The target, a Roadblock/LAMTOR2 domain-containing protein from Thermoproteota, has the sequence MSTRLEKIEEKLRELETAVPNIEGSAVISLDGLVMASRFRSDVSEERVAAMSSALLSIAERINEELGRGDFQRALVTGRNGFIVLTPAGPDALIACICSKEAKLGMIFYELDKLSREITQIISGP

The starting design, an 81-residue minibinder, has the sequence DKVKEAFESALKLLKENGVEVDNPEEVYKEFVEDVEEYEDPEIGIRVAFVQALVRAIQDKGHTGIIIVNKDGEVTPIVIHN

Backbone model:
């Protein structure tokens, strides 16, 4: 029987297979600890986790302050691509680094699916 | 024409955030192509809307934070470089 962390890591591998333009991904606890990650070795996963957690928290607060309804996701765009941040239940978030060529529809669909799967792994029996 | 209305709303939102599109006819063609990739036009419009914002911000060399709620409403924050 796989541990919860092993199951989460497997889901990240499946995500990369399903979406070729994903350059890295992580499941991060809301207090900024990496639960699983698939980053290049030159990426500081600890820094990415801390910054991702803080950014998601700020994005949720902006959404709430502006009365925009239920928060779904935040994207950070840059010259060479973008990062998608989405909650994975009450205790975690998913960070996904995407190339500029990534199709947002596929990313959104797969991340919504992954968010539900991660939520079940973390909070299930 | 919901596709055209959504495109015009995306341009208006970009302009409100200091991003003006140089060639709106070309961008509209891309927007329509993005919508047509999906069988459900409501889904296609939501995706194309966000894609149009991302492209426009990237093309100007800016950084964007794009916040999306579950109803498809979009709040961009543009950091001009």
């Amino acid at each position: 029987m796989s541990t919860r962390l092993e199951k989460i890591e497997e889901k990240l591998r499946e995500l990369e297979t399903a979406v070729p333009n994903i350059e890295g991904s992580a499941v991060i606890s809301l207090d900024g600890l990496v639960m699983a990650s698939r980053f290049r070795s030159d990426v500081s996963e600890e820094r990415v986790a801390a910054m991702s957690s803080a950014l998601l928290s700020i994005a949720e607060r902006i959404n709430e302050e502006l009365g925009r309804g239920d928060f779904q996701r935040a994207l950070v765009t840059g010259r060479n691509g973008f990062i998608v941040l989405t909650p994975a239940g009450p205790d975690a978030l998913i960070a996904c680094i995407c190339s500029k060529e990534a199709k947002l529809g596929m990313i959104f669909y797969e991340l919504d699916k992954l968010s539900r799967e991660i939520t079940q792994i973390i909070s299930g029996p | 024409d919901k596709v055209k209305e959504a495109f015009e709303s995306a341009l208006k939102l970009l302009k409100e955030n200091g991003v003006e599109v140089d060639n709106p006819e070309e961008v509209y063609k891309e927007f329509v192509e993005d919508v047509e990739e999906y069988e459900d036009p409501e889904i296609g419009i939501r995706v194309a809307f966000v894609q149009a914002l991302v492209r426009a911000i990237q093309d100007k060399g800016h950084t964007g934070i794009i916040i999306v709620n579950k109803d498809g409403e979009v709040t961009p924050i543009v950091i001009h470089n």

The site centers on the target strand running from Q72 to G78, which pairs with binder strand 1 through backbone hydrogen bonds. On one side, the target helix bearing A59, I62 and N63 and the loop bearing R68 meet the binder's strands. On the other, target K103, L104, G105 and F108 face binder helices 2 and 3. All structures and binding effects described here, however plausible, are computed and not measured. In each round, a script makes one or two substitutions in the running best, initially the starting design.

In round 1, I67E is predicted to be severely damaging. Binder I67, in strand 1, rests against target A59, I62, N63 and F71, whereas the glutamate variant cannot be placed with confidence. A charge is probably costly to bury in this largely nonpolar pocket.

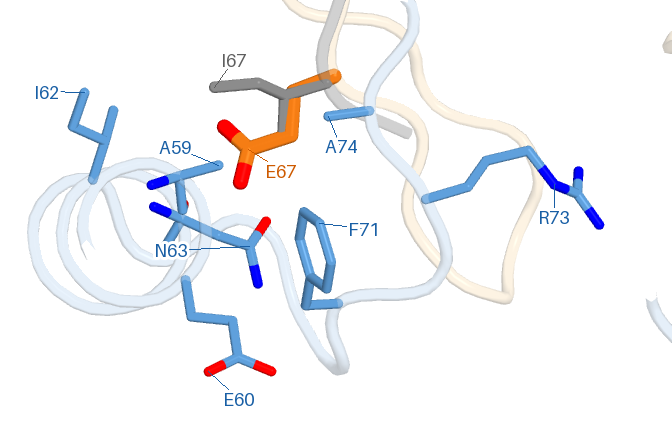
I67E beside target A59, I62, N63 and F71, with the old side chain gray, the new one orange and target residues blue. These views use one predicted model apiece and draw its polar contacts as dashes; the description keeps to bonds found in a majority of the models.

Round 2, H62Y/G64L, ranks far lower. Binder loop position 62 stays peripheral, while L64 in strand 1 keeps its backbone pairing with target T77 and now leans on that residue. Binder V50 loses target L75, and binder Q58 its hydrogen bond to target G81. Added bulk may displace helix 3, though neither substitution is tested alone.

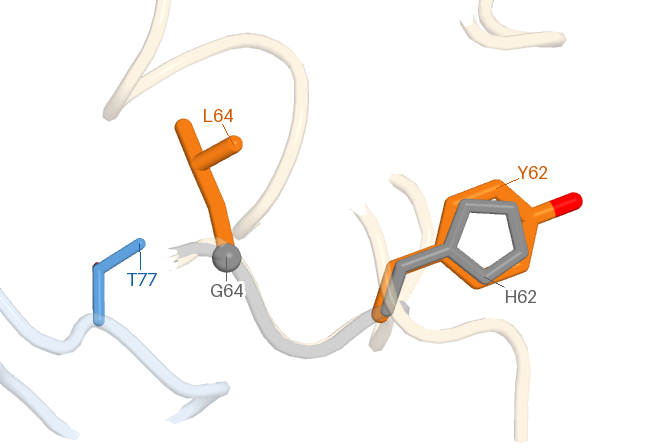
H62Y/G64L with target T77.

V68Y, in round 3, is computed to be strongly unfavorable. Like valine, the tyrosine in strand 1 pairs with the backbone of target Q72 and R73. Although contacts form elsewhere, binder V47 and V50 both leave target L104, and V50 also leaves L75, suggesting that the ring is accommodated at the expense of helix 3.

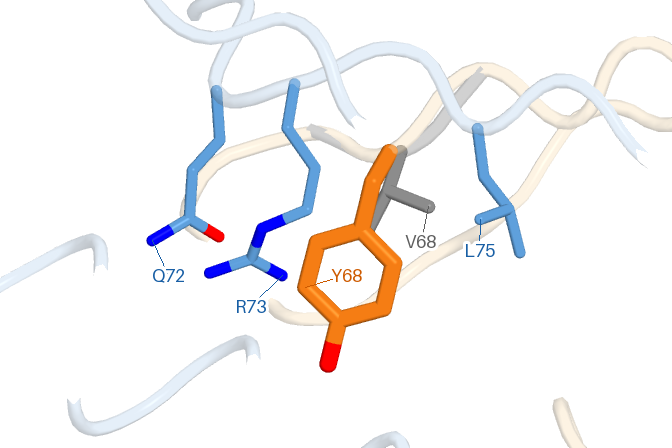
V68Y near target Q72, R73 and L75.

With I67V in round 4, the design is much less likely to bind, by the model. Valine still meets target A59, N63 and F71 but no longer reaches I62, and binder Y38 and T75 lose their contacts with target G105 and R68, respectively. Nonpolar character alone seems insufficient, since the side chain is only one carbon smaller.

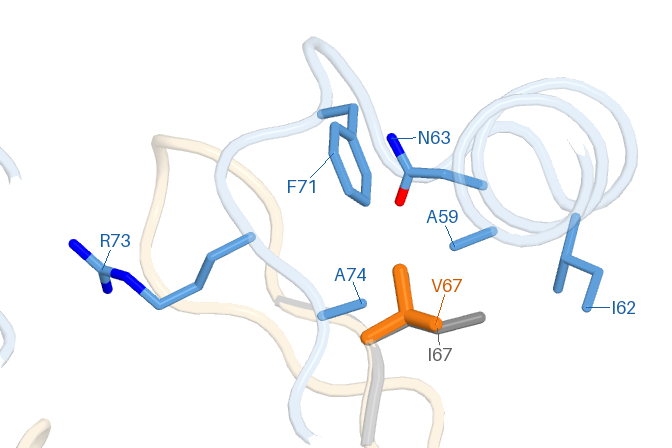
I67V among target A59, I62, N63 and F71.

Round 5, T75D/I77Y, is far inferior by the score. In strand 2 of the running best, T75 hydrogen bonds to target R68 and I77 lies against target I62. Aspartate could in principle pair with arginine, but the variant has no reliable placement, and the two effects cannot be separated.

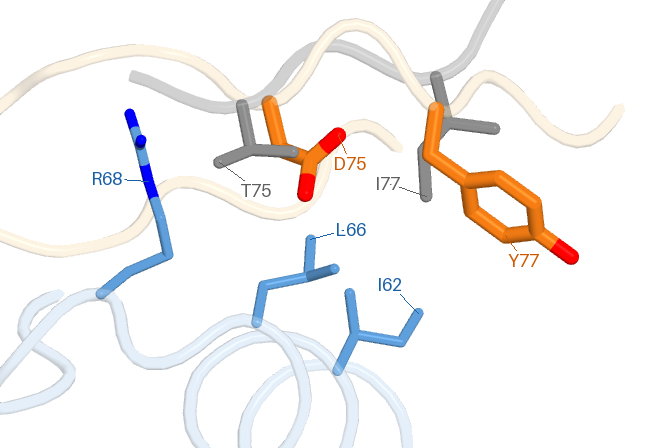
T75D/I77Y, laid onto the earlier design's pose, with target I62, L66 and R68.

In round 6, G64R/I65F ranks much lower. Binder G64 ordinarily bonds to target T77 through its backbone, while I65 only grazes target L55 and L75. The modelled complex is again uncertain, so crowding of the paired strands by two large side chains is only a possible explanation.

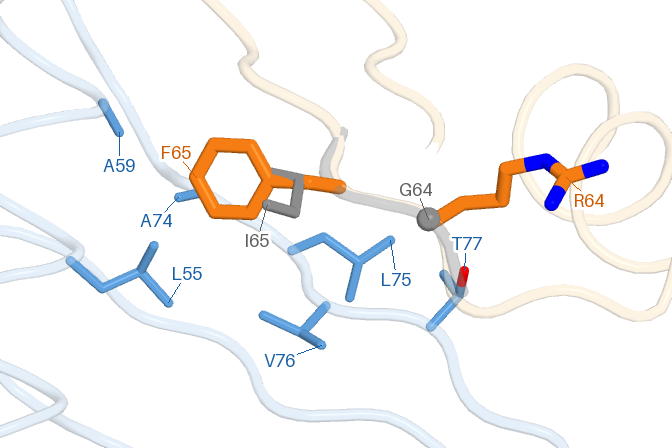
G64R/I65F with target L55, L75, V76 and T77.

V54D, in round 7, is computed to be unfavorable. This helix 3 position touches target T77 before and after, but nearby binder Q58 gives up its hydrogen bonds to the backbone of target G78 and G81, merely resting against G78. A carboxylate in place of a nonpolar group may unsettle this end of the helix.

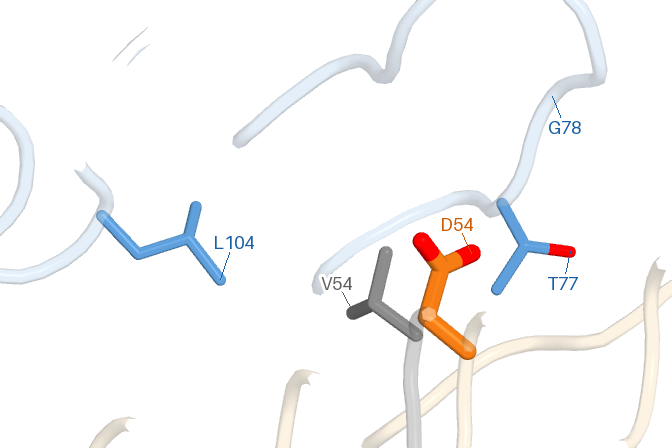
V54D near target T77, G78 and L104.

Round 8, E37L/Q51F, is predicted to be damaging. Leucine in helix 2 removes the salt bridge between binder E37 and target K103, while phenylalanine in helix 3 contacts target L104 as glutamine does. The lost charge pair is a plausible cause, although the ring may also contribute.

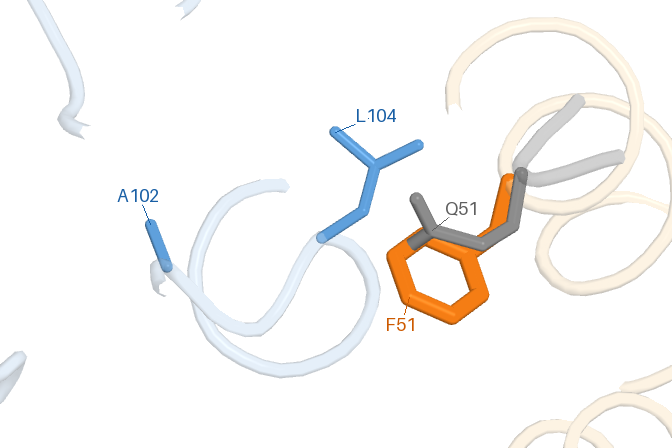
Q51F beside target A102 and L104.

In round 9, I65Y is markedly inferior by the score. The strand 1 isoleucine lies at the fringe of target L55 and L75, whereas tyrosine settles against target V76. This added contact does not explain the decline.

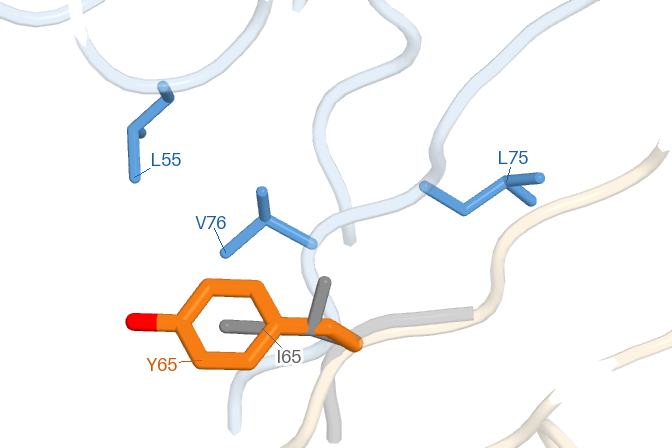
I65Y with target L55, L75 and V76.

Round 10, V47T/H62D, is predicted to be advantageous and becomes the running best. In helix 3, threonine retains valine's contact with target L104 but not with G105, and the loop aspartate remains as marginal to target T77 as histidine. Polar groups may suit these edge positions, but the contacts show no clear cause, and neither substitution can take the credit alone.

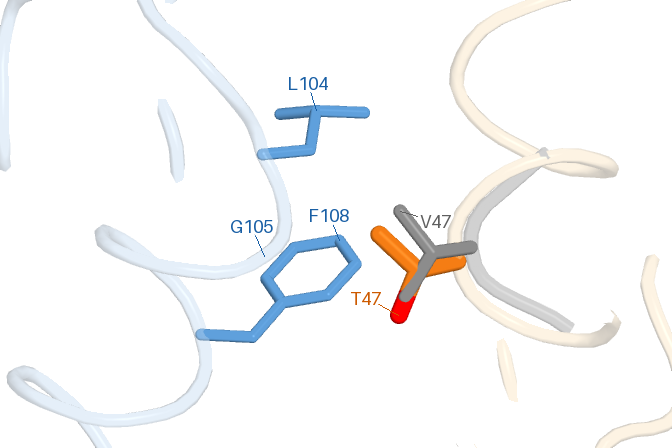
V47T near target L104, G105 and F108.

N69Q, in round 11, ranks lower than this new running best. Binder N69, at the end of strand 1, hydrogen bonds to the backbone of target R68. The longer glutamine bonds to target N63 instead, and binder V74 and T75 lose their own bonds to R68. Asparagine's shorter reach appears to organize this network.

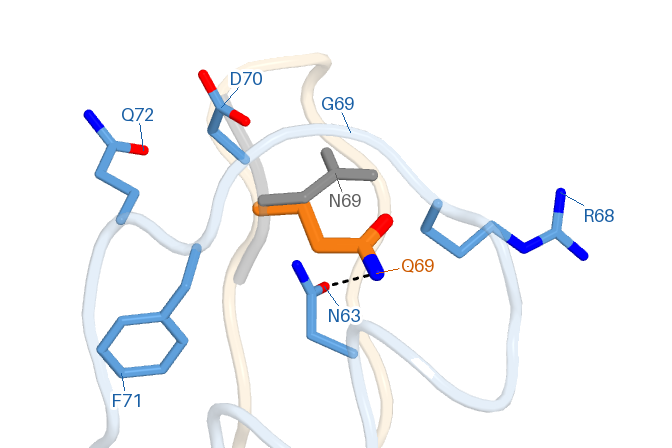
N69Q with target N63, R68 and D70.

In round 12, N69M is computed to be unfavorable. Methionine lies against target L66, D70 and F71 but lacks the amide that bonds to R68. Binder E73 also loses its salt bridge to that arginine, and binder V74 its hydrogen bond. The new packing apparently cannot replace these polar interactions.

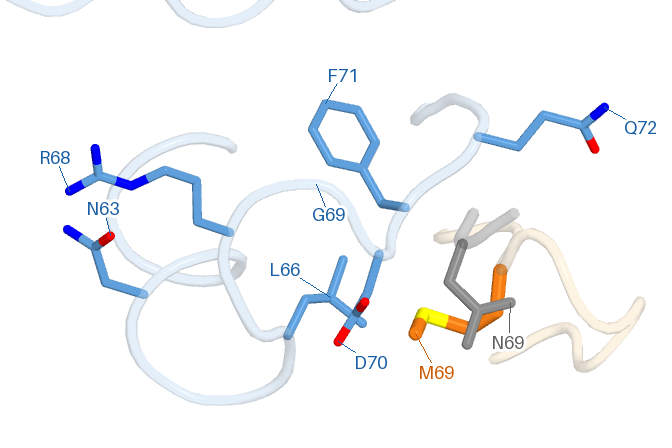
N69M among target L66, R68, D70 and F71.

Q51A, in round 13, is predicted to be tolerated, ranking about level with the running best, and is not carried forward. Binder Q51 at this stage both touches target L104 and bonds to its backbone, while alanine scarcely reaches it. These interactions seem dispensable, or are offset by a new contact between binder I66 and target L75.

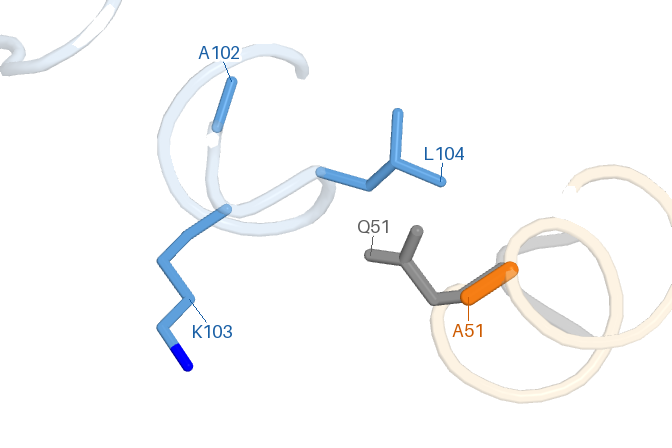
Q51A beside target A102, K103 and L104.

Round 14, V50I/N69K, leaves the design less likely to bind, by the model. Isoleucine in helix 3 preserves valine's contacts with target L75, L104 and F108. Lysine turns from target R68 toward L66 and D70, and the salt bridge from binder E73 disappears. The resemblance to N69M points to position 69, without clearing V50I.

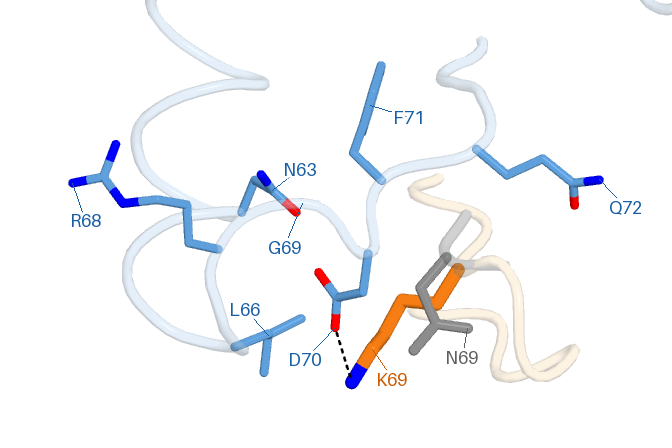
N69K with target L66, R68 and D70.

In round 15, V50K is inferior by the score. Of the target patch formed by L75, L104 and F108, lysine retains only F108. Its charged tip is presumably a poor match for this nonpolar surface.

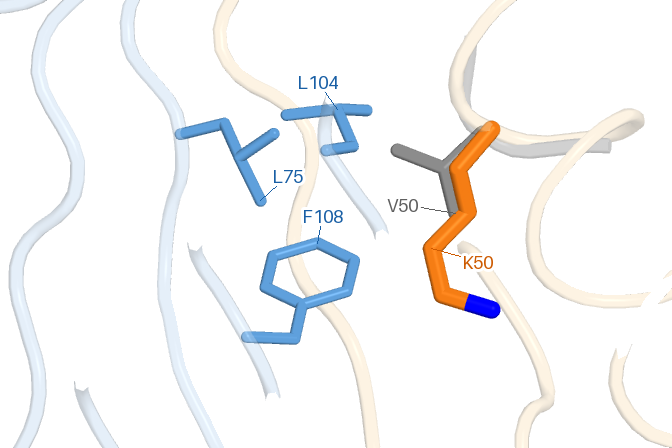
V50K near target L75, L104 and F108.

Q51I/G64Y, in round 16, is predicted to be highly damaging. Isoleucine touches target L104 without hydrogen bonding to it, and tyrosine keeps the backbone pairing with target T77 but loses glycine's additional bond. Binder T47 and V50 part from target L104, and Q58 stops bonding to target G78. Since position 51 tolerates alanine, bulk at 64 is the likelier cause, though this is not isolated.

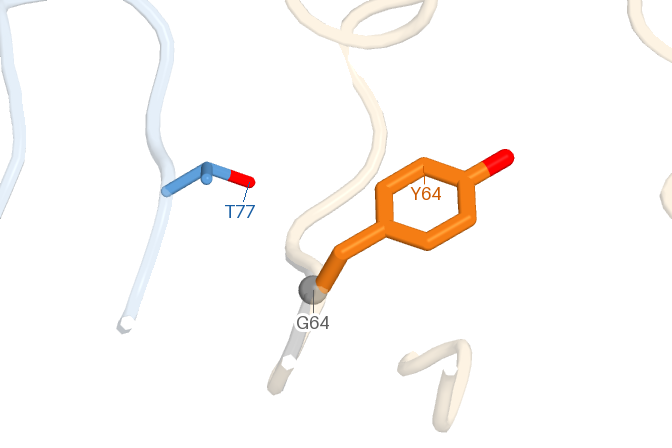
G64Y beside target T77.

In round 17, Y38E ranks higher and is adopted into the running best. The tyrosine, in the loop after helix 2, rests on target G105 and bonds to its backbone, whereas glutamate hardly reaches it. Direct contacts therefore do not explain the gain, although extra negative charge in the vicinity of target K103 may help.

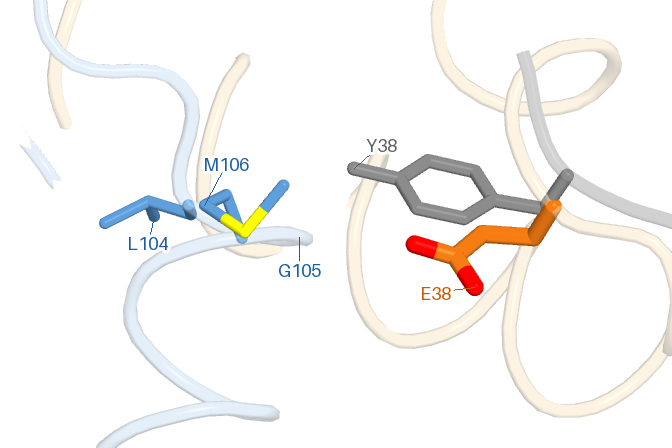
Y38E with target L104, G105 and M106.

Round 18, V54L/I67E, is computed to be very unfavorable. Leucine extends the contacts of position 54 from target T77 to F82 and L104, while glutamate keeps target A59 and I62 but loses N63 and F71. As I67E alone also ranks far lower, the buried charge probably dominates, leaving the value of V54L unknown.

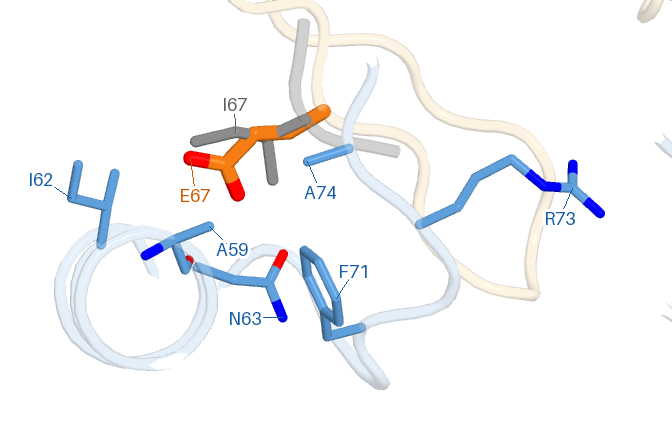
I67E among target A59, I62, N63 and F71.

The best design overall carries Y38E/V47T/H62D, ranks far higher than the start and has a confidently predicted interface. Its sequence is DKVKEAFESALKLLKENGVEVDNPEEVYKEFVEDVEEEEDPEIGIRTAFVQALVRAIQDKGDTGIIIVNKDGEVTPIVIHN

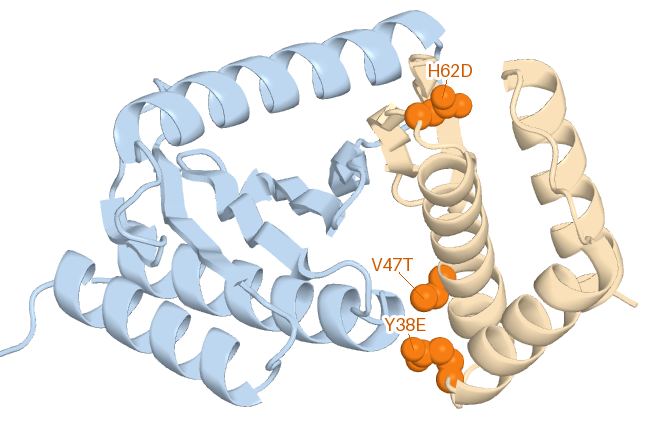
The final complex, with the target pale blue, the binder pale orange and the side chains of Y38E/V47T/H62D as orange spheres.

For this target, the predictions favor a binder whose backbone at positions 64, 66, 68 and 70 pairs with the target between D70 and T77. Along that strand they prefer isoleucine at 67, filling the pocket by target I62 and F71, and asparagine at 69, engaging target R68 together with binder E73, V74 and T75. In helix 3 they favor nonpolar residues at 50 and 54, against target L75, L104 and T77, with Q58 bonding to the target backbone, while position 51 accepts alanine. At the rim, the best design pairs D34 and E37 with target K103 and has glutamate at 38, along with T47 and D62, which are tested only together. The predictions disfavor charge at binder positions 50, 54 and 67, a shorter side chain at 67, longer ones at 69, and aromatic rings at 65 and 68, and every variant that replaces G64, always alongside another substitution, ranks far lower.